Edits to a nanobody against a DUF4926 domain-containing protein

The target was a DUF4926 domain-containing protein from Williamsia sp. Leaf354.

Target sequence: MRDRIAEHDTVRLTAGIEKLGIPAGSLAVVLAIYTSPREGYEVEVVDDTGETLFQGVVGRGDLEIVKRSSPNG

Starting nanobody (both chains numbered sequentially): QVQLQESGGGLVAAGGSLRLSCAASGNIDDFVALGWYRQAPGKERELVASISRSGSTNYADSVKGRFTISRDNAKNTVYLAMASLKPEDTAVYYCAAADLSAPIIPFRDEDDYNYWGQGTQVTVSS

Predicted starting complex, target first:
């Protein structure tokens, strides 16, 4: 099992989101974590200017941790 | 099973204000996103605003600064406060909700909103 994701972690959308033109490997920030009715991760992808390119819920398998929001976490 | 019912539409002069309400028959905390969409004659339906379970909001560029989405979980209701209305805002406004039924749920993609109201007409006269 991969390490737990925490709120405000920087993550990578490993496969991207093809229907929305979000490339594989796009960086996102975790805004919230849901456990009910099932596990879900609210994330946001922004461009260079801070404009939101994607905001939505994805699964744990769609994400890879790149940078933790806490040094010990 | 979940039913969404819009209210608050009508005729308003340009520069005026309206507040739309959307009452849900189920618990709105069960949805990951709630939103307002609109469709003007001859145009595709478009997102106006969405609010996530965590409280994050999205707005169409054309309404930023004029419209505010909010939710009241105790009343199972989502609102759209519309100010500085323009004739271009004339449309049927639909309330919509998305649950965790799909593996990826983009808040700006109407295809992932599975619950829809019947719509309420907003007409802005010059």

All structures here were modelled, and every effect on binding is a prediction rather than a measurement.

1. The edit p.Ile105Met gave a poorer predicted binder than the starting design, which remained the incumbent. Either residue at this CDR3 position formed a backbone-to-backbone hydrogen bond with target Val57, so the contacts did not explain the loss.

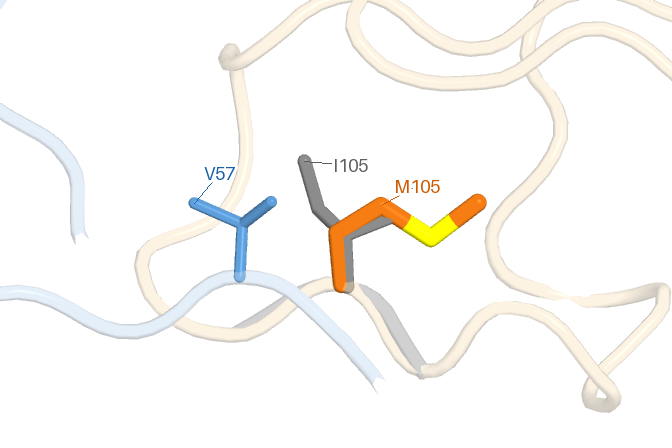
The p.Ile105Met edit beside target Val57, with the old side chain gray, the new one orange and target residues blue. The close-ups each come from a single predicted structure, whose polar contacts are dashed; the description keeps to bonds found in a majority of the models.

2. With p.Arg53Tyr/p.Phe107Leu, the modelled interaction got much weaker. In CDR2, Arg53 had rested against target Tyr34 and hydrogen-bonded to the Ser36 backbone. In CDR3, Phe107 had covered target Glu42, Gln55, Gly56 and Val57, pairing its backbone with Gln55. The variant could not be placed reliably, and either edit might have been responsible.

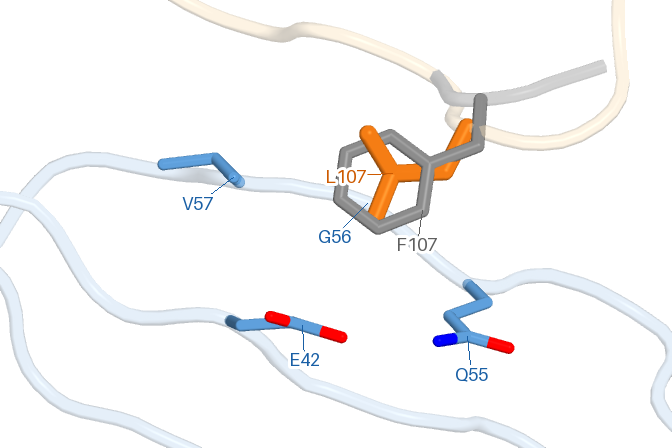
The p.Phe107Leu edit with target Glu42, Gln55, Gly56 and Val57.

3. The variant p.Ser52Trp/p.Leu100Tyr/p.Asp112Glu was predicted to bind far more weakly. Originally, Ser52 hydrogen-bonded to target Glu42, Leu100 nestled against Pro37, Arg38 and Val57, and Asp112 formed a salt bridge with Lys19. The larger side chains may have crowded these sites, but no dependable complex emerged to show it.

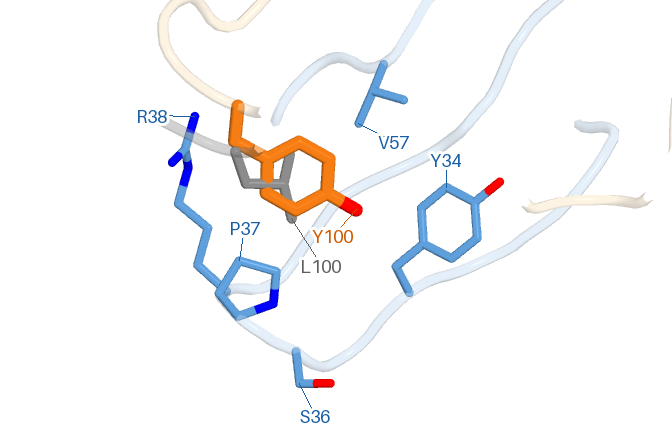
The p.Leu100Tyr edit near target Pro37, Arg38 and Val57.

4. For p.Val32Glu/p.Arg53Thr/p.Ala102Val, the predicted effect was strongly negative. Val32 in CDR1 had touched target Tyr34 and Val57, a largely nonpolar patch where a charge could be costly. Threonine shortened the reach of position 53, and valine added bulk where the Ala102 backbone had bonded to target Arg38. With the binding geometry unresolved, these explanations stayed tentative.

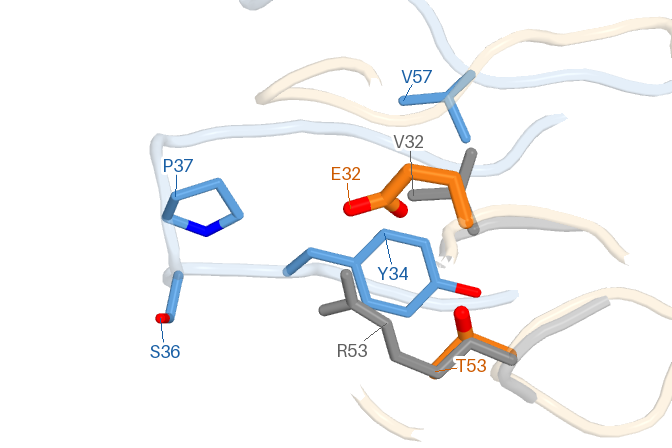
The p.Val32Glu and p.Arg53Thr edits, overlaid on the earlier pose, near target Tyr34, Ser36 and Val57.

5. On its own, p.Ile104Glu made a much poorer predicted binder. The CDR3 isoleucine had sat against target Ile17, Phe54 and Val58, and the variant found no convincing placement. Burying a carboxylate among such hydrophobic groups strips away its water without supplying a partner, which probably explained the loss.

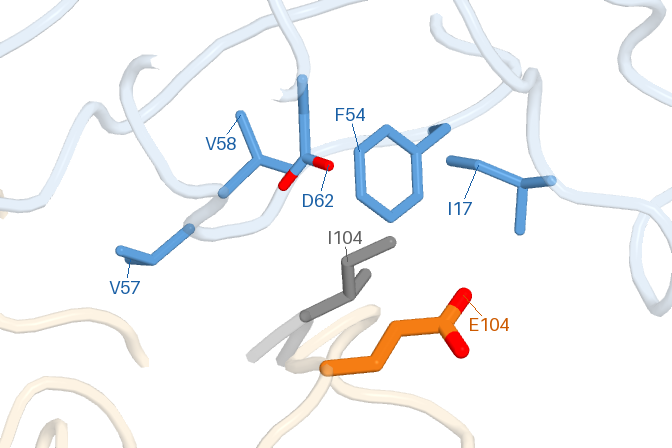
The p.Ile104Glu edit with target Ile17, Phe54, Val58 and Asp62.

6. The modelled interaction got stronger with p.Ser56Gln/p.Asn58Ile, and this variant became the incumbent. Ser56 had hydrogen-bonded to target Glu42, whereas glutamine only grazed Leu31, Glu42 and Gln55. Ile58 lay against target Gln55 in place of the hydrogen bond from Asn58. Exposed hydrogen bonds compete with water, so nonpolar contact may have served this CDR2 strand better, although neither edit was tested alone.

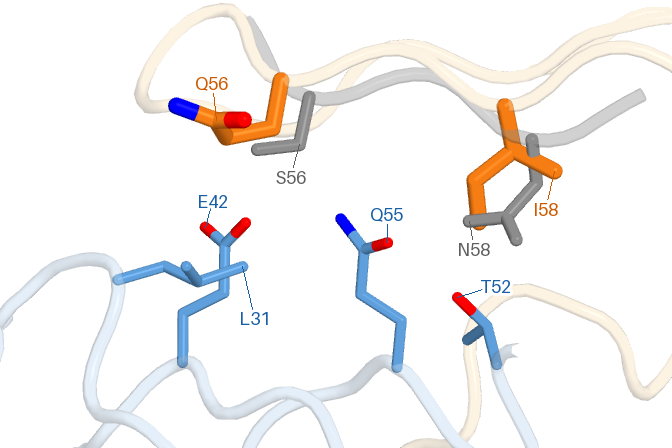
The p.Ser56Gln and p.Asn58Ile edits near target Leu31, Glu42 and Gln55.

7. Next came p.Val32Tyr/p.Ser54Phe/p.Ile105Leu, whose predicted effect was strongly negative. Rings replaced the compact Val32 and Ser54, both neighbours of target Tyr34, and the serine hydroxyl that had bonded to Glu42 disappeared. Position 105, the backbone partner of target Val57, changed shape too. Crowding was plausible, but the modelled complex was too uncertain to confirm it.

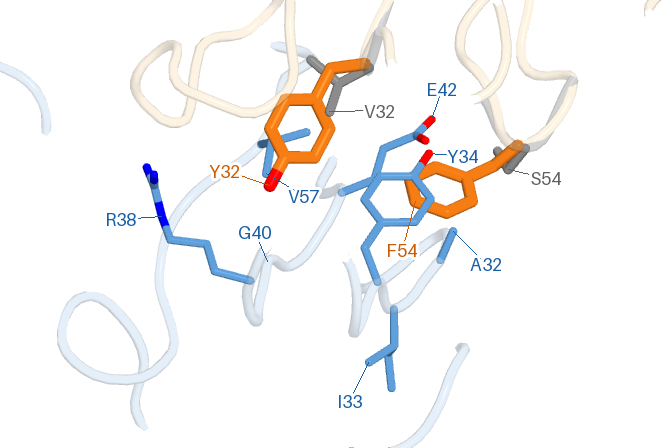
The p.Ser54Phe and p.Val32Tyr edits, overlaid on the earlier pose, near target Tyr34, Glu42 and Val57.

8. With p.Arg108Met, the nanobody was predicted to bind more tightly, and the edit was carried forward. The CDR3 arginine had made no lasting contact, while methionine settled onto target Phe54 and Gln55. Its flexible, nonpolar chain probably suited the aromatic surface. Elsewhere, framework Lys64 gained a salt bridge with target Glu51, and Ile104 lost touch with Ile17.

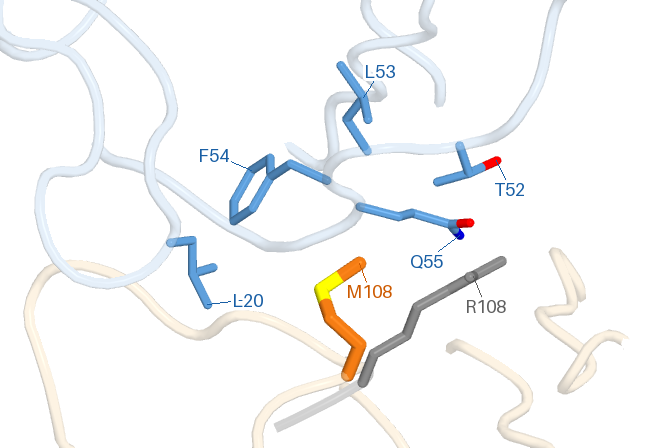
The p.Arg108Met edit with target Thr52, Leu53, Phe54 and Gln55.

9. Under p.Asn114Asp, the modelled interaction got weaker. Neither residue at this CDR3 position steadily touched the target, so the effect was presumably indirect. Met108 left target Gln55 and met Leu53, Asp109 came against target Leu20, and the Lys64 salt bridge with target Glu51 vanished.

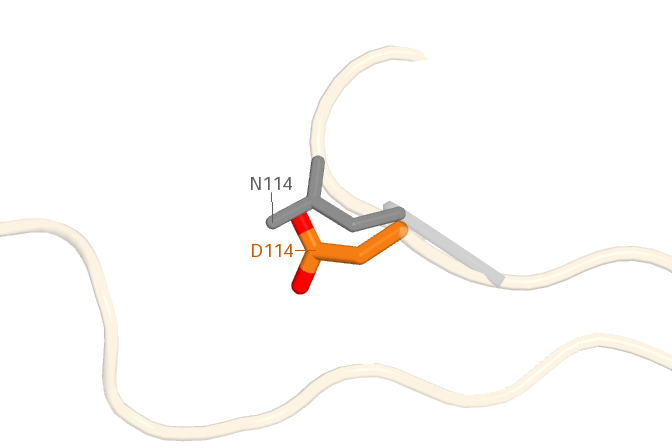
The p.Asn114Asp edit, with no target residue close enough to be drawn.

10. The predicted effect of p.Ser52Gly was about neutral, and the incumbent stayed. Glycine gave up the hydrogen bond to target Glu42 and only brushed Glu42 and Gln55. CDR2 seemed to compensate: the backbones of Arg53 and Ser54 bonded to Glu42, and Ser54 touched target Leu31 while losing its bond to Tyr34.

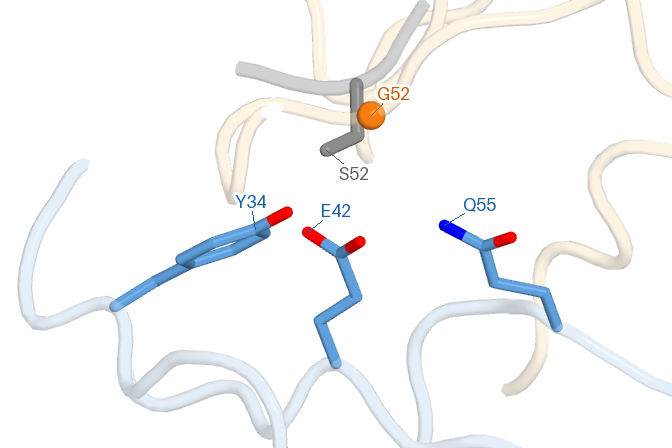
The p.Ser52Gly edit near target Tyr34, Glu42 and Gln55.

11. The combination p.Gln56Thr/p.Phe107Ile/p.Asp109Val was a far poorer predicted binder. It shortened Gln56, which by then leaned on target Leu31, removed the ring lying over target Gln55 to Val57, and took away the charge pairing Asp109 with target Lys19. No trustworthy arrangement emerged, and the costs could not be separated.

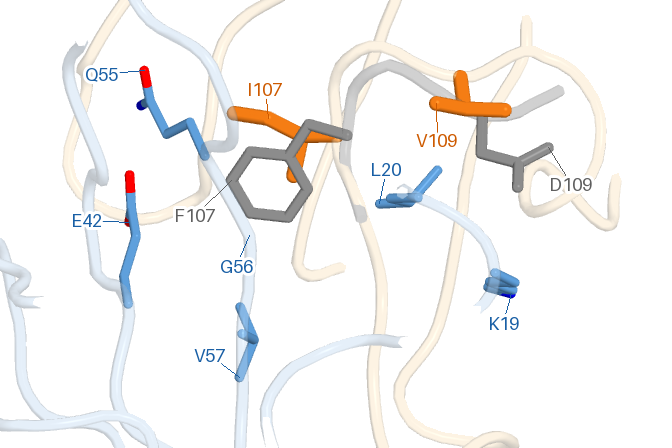
The p.Phe107Ile and p.Asp109Val edits near target Lys19, Glu42, Gln55 and Val57.

12. For p.Asp30Arg/p.Pro106Asp/p.Asn114Asp, the predicted effect was positive, and all the edits entered the incumbent. Positions 30 in CDR1 and 114 made no stable target contact before or after. Pro106 had touched target Leu20 and Phe54, while aspartate kept only Phe54. The Lys64 bridge to target Glu51 and the Met108 contact with Gln55 also went, so contacts did not explain the gain. Since p.Asn114Asp alone had been unfavorable, the benefit probably involved the other edits.

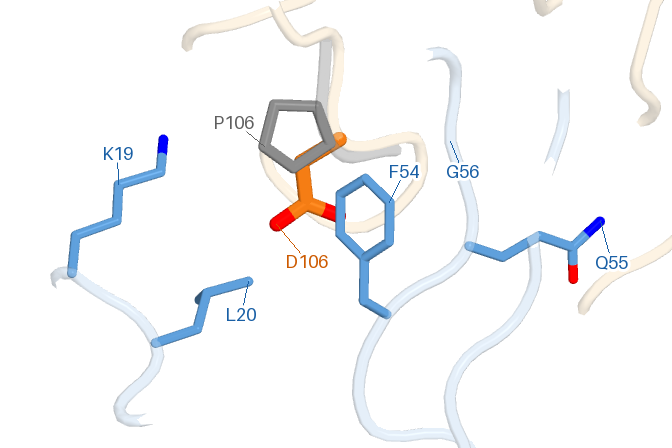
The p.Pro106Asp edit near target Lys19, Leu20 and Phe54.

13. The modelled interaction got far weaker with p.Val32Gly/p.Phe107His/p.Asp109Glu. Glycine removed the side chain that had met target Tyr34 and Val57, histidine made the ring at 107 smaller and more polar, and glutamate lengthened the partner of target Lys19. Lost hydrophobic contact was a reasonable guess, though the variant had no credible docked position.

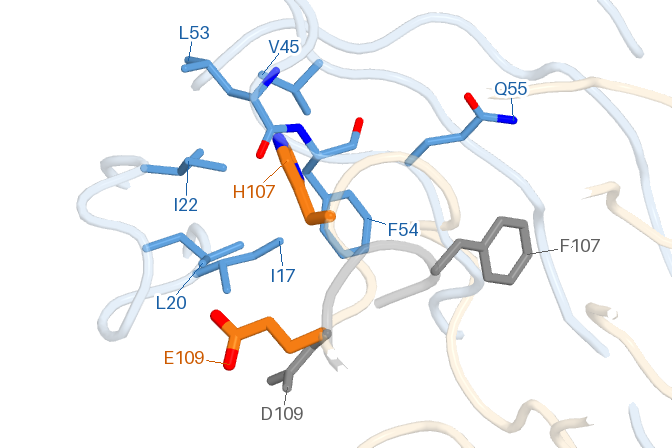
The p.Phe107His and p.Asp109Glu edits, overlaid on the earlier pose, near target Leu20, Phe54 and Gln55.

14. After p.Ser54Asp, predicted binding was essentially unchanged, and the edit was not kept. Aspartate retained the backbone hydrogen bond to target Tyr34 and pressed against Ala32 and Tyr34, while Gln56 gained contact with target Glu42. However, it lost serine's bond to Glu42 and brought negative charge near target Glu7. These effects may have cancelled.

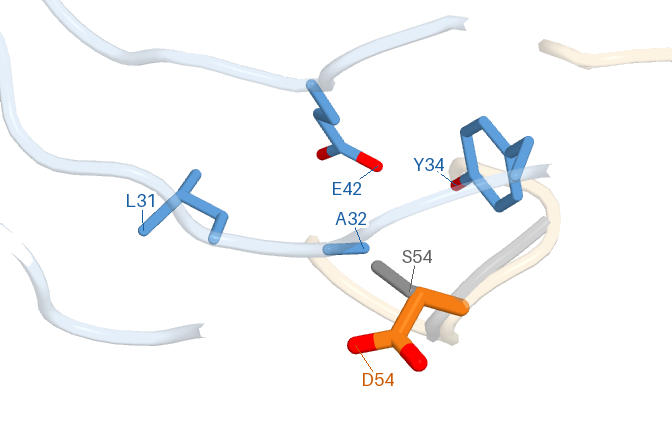
The p.Ser54Asp edit with target Leu31, Ala32, Tyr34 and Glu42.

15. With p.Phe107Thr/p.Met108Thr, the nanobody was predicted to bind much more weakly. Thr107 kept the backbone pairing with target Gln55 and added hydrogen bonds to that residue, but no longer covered Glu42, Gly56 or Val57. Thr108 lost methionine's contacts with target Thr52 and Phe54. The new polar bonds apparently could not repay the lost packing.

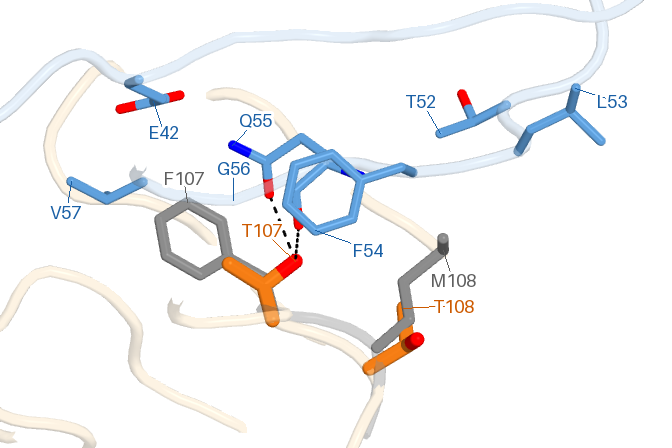
The p.Phe107Thr and p.Met108Thr edits near target Thr52, Phe54, Gln55 and Val57.

16. The variant p.Ile58Tyr/p.Ile105Tyr/p.Phe107Tyr had a strongly negative predicted effect. Position 58 exchanged target Gln55 for Thr52, Tyr105 kept the backbone bond to Val57, and Tyr107 preserved phenylalanine's contacts while adding a hydrogen bond to Glu42. Binder Ser54 and Gln56 even gained packing, so the contacts offered little explanation for so large a loss.

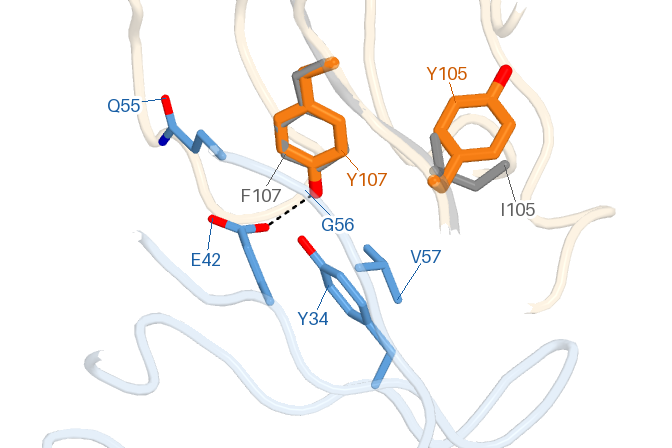
The p.Phe107Tyr and p.Ile105Tyr edits near target Tyr34, Glu42, Gln55 and Val57.

17. The edit p.Arg53Met produced a poorer predicted binder. Methionine still lay against target Tyr34 but could not replace arginine's hydrogen bond to the Ser36 backbone, and binder Ser54 lost its backbone bond to Tyr34. Arginine's polar tip therefore seemed to help hold CDR2 in place.

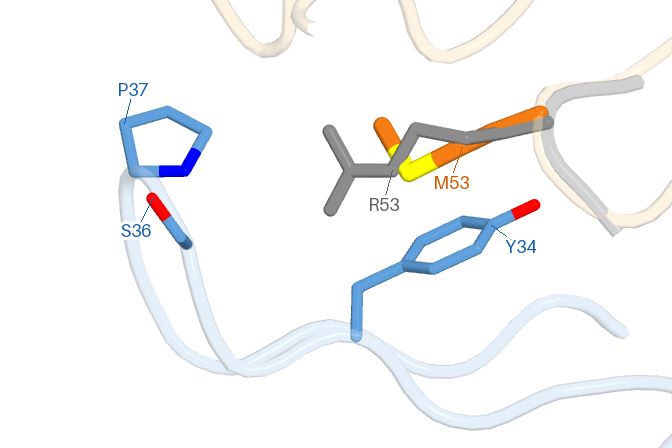
The p.Arg53Met edit with target Tyr34, Ser36 and Pro37.

The best design was variant 12, carrying p.Asp30Arg/p.Ser56Gln/p.Asn58Ile/p.Pro106Asp/p.Arg108Met/p.Asn114Asp. It was predicted to bind far more tightly than the starting nanobody, with a confidently modelled interface.

Final sequence: QVQLQESGGGLVAAGGSLRLSCAASGNIDRFVALGWYRQAPGKERELVASISRSGQTIYADSVKGRFTISRDNAKNTVYLAMASLKPEDTAVYYCAAADLSAPIIDFMDEDDYDYWGQGTQVTVSS

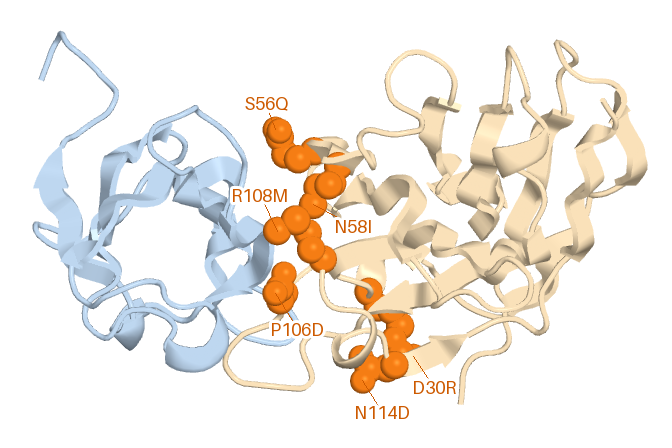
The final complex, with the target pale blue, the binder pale orange and side chains differing from the start as orange spheres.

Overall, the predictions favored a CDR3 that paired its backbone with target Gln55 and Val57 through positions 107 and 105 and covered that strand with nonpolar side chains. Single edits supported Ile104 against target Phe54 and Val58, methionine at 108 beside Phe54, and isoleucine over methionine at 105. Phe107 looked important, although it was only ever replaced alongside other edits. The same caution applied to Val32 by target Tyr34, Leu100 by Pro37 and Arg38, and Asp109 opposite Lys19.

In CDR2, the predictions favored Arg53, which combined packing on target Tyr34 with a bond to the Ser36 backbone, and the pairing of Gln56 with Ile58. Positions 52 and 54 tolerated glycine and aspartate respectively, so their side-chain bonds to target Glu42 appeared replaceable. The changes to avoid were a negative charge at 104, small polar residues at 107 and 108 together and, less certainly, bulky rings at 32, 52 or 54.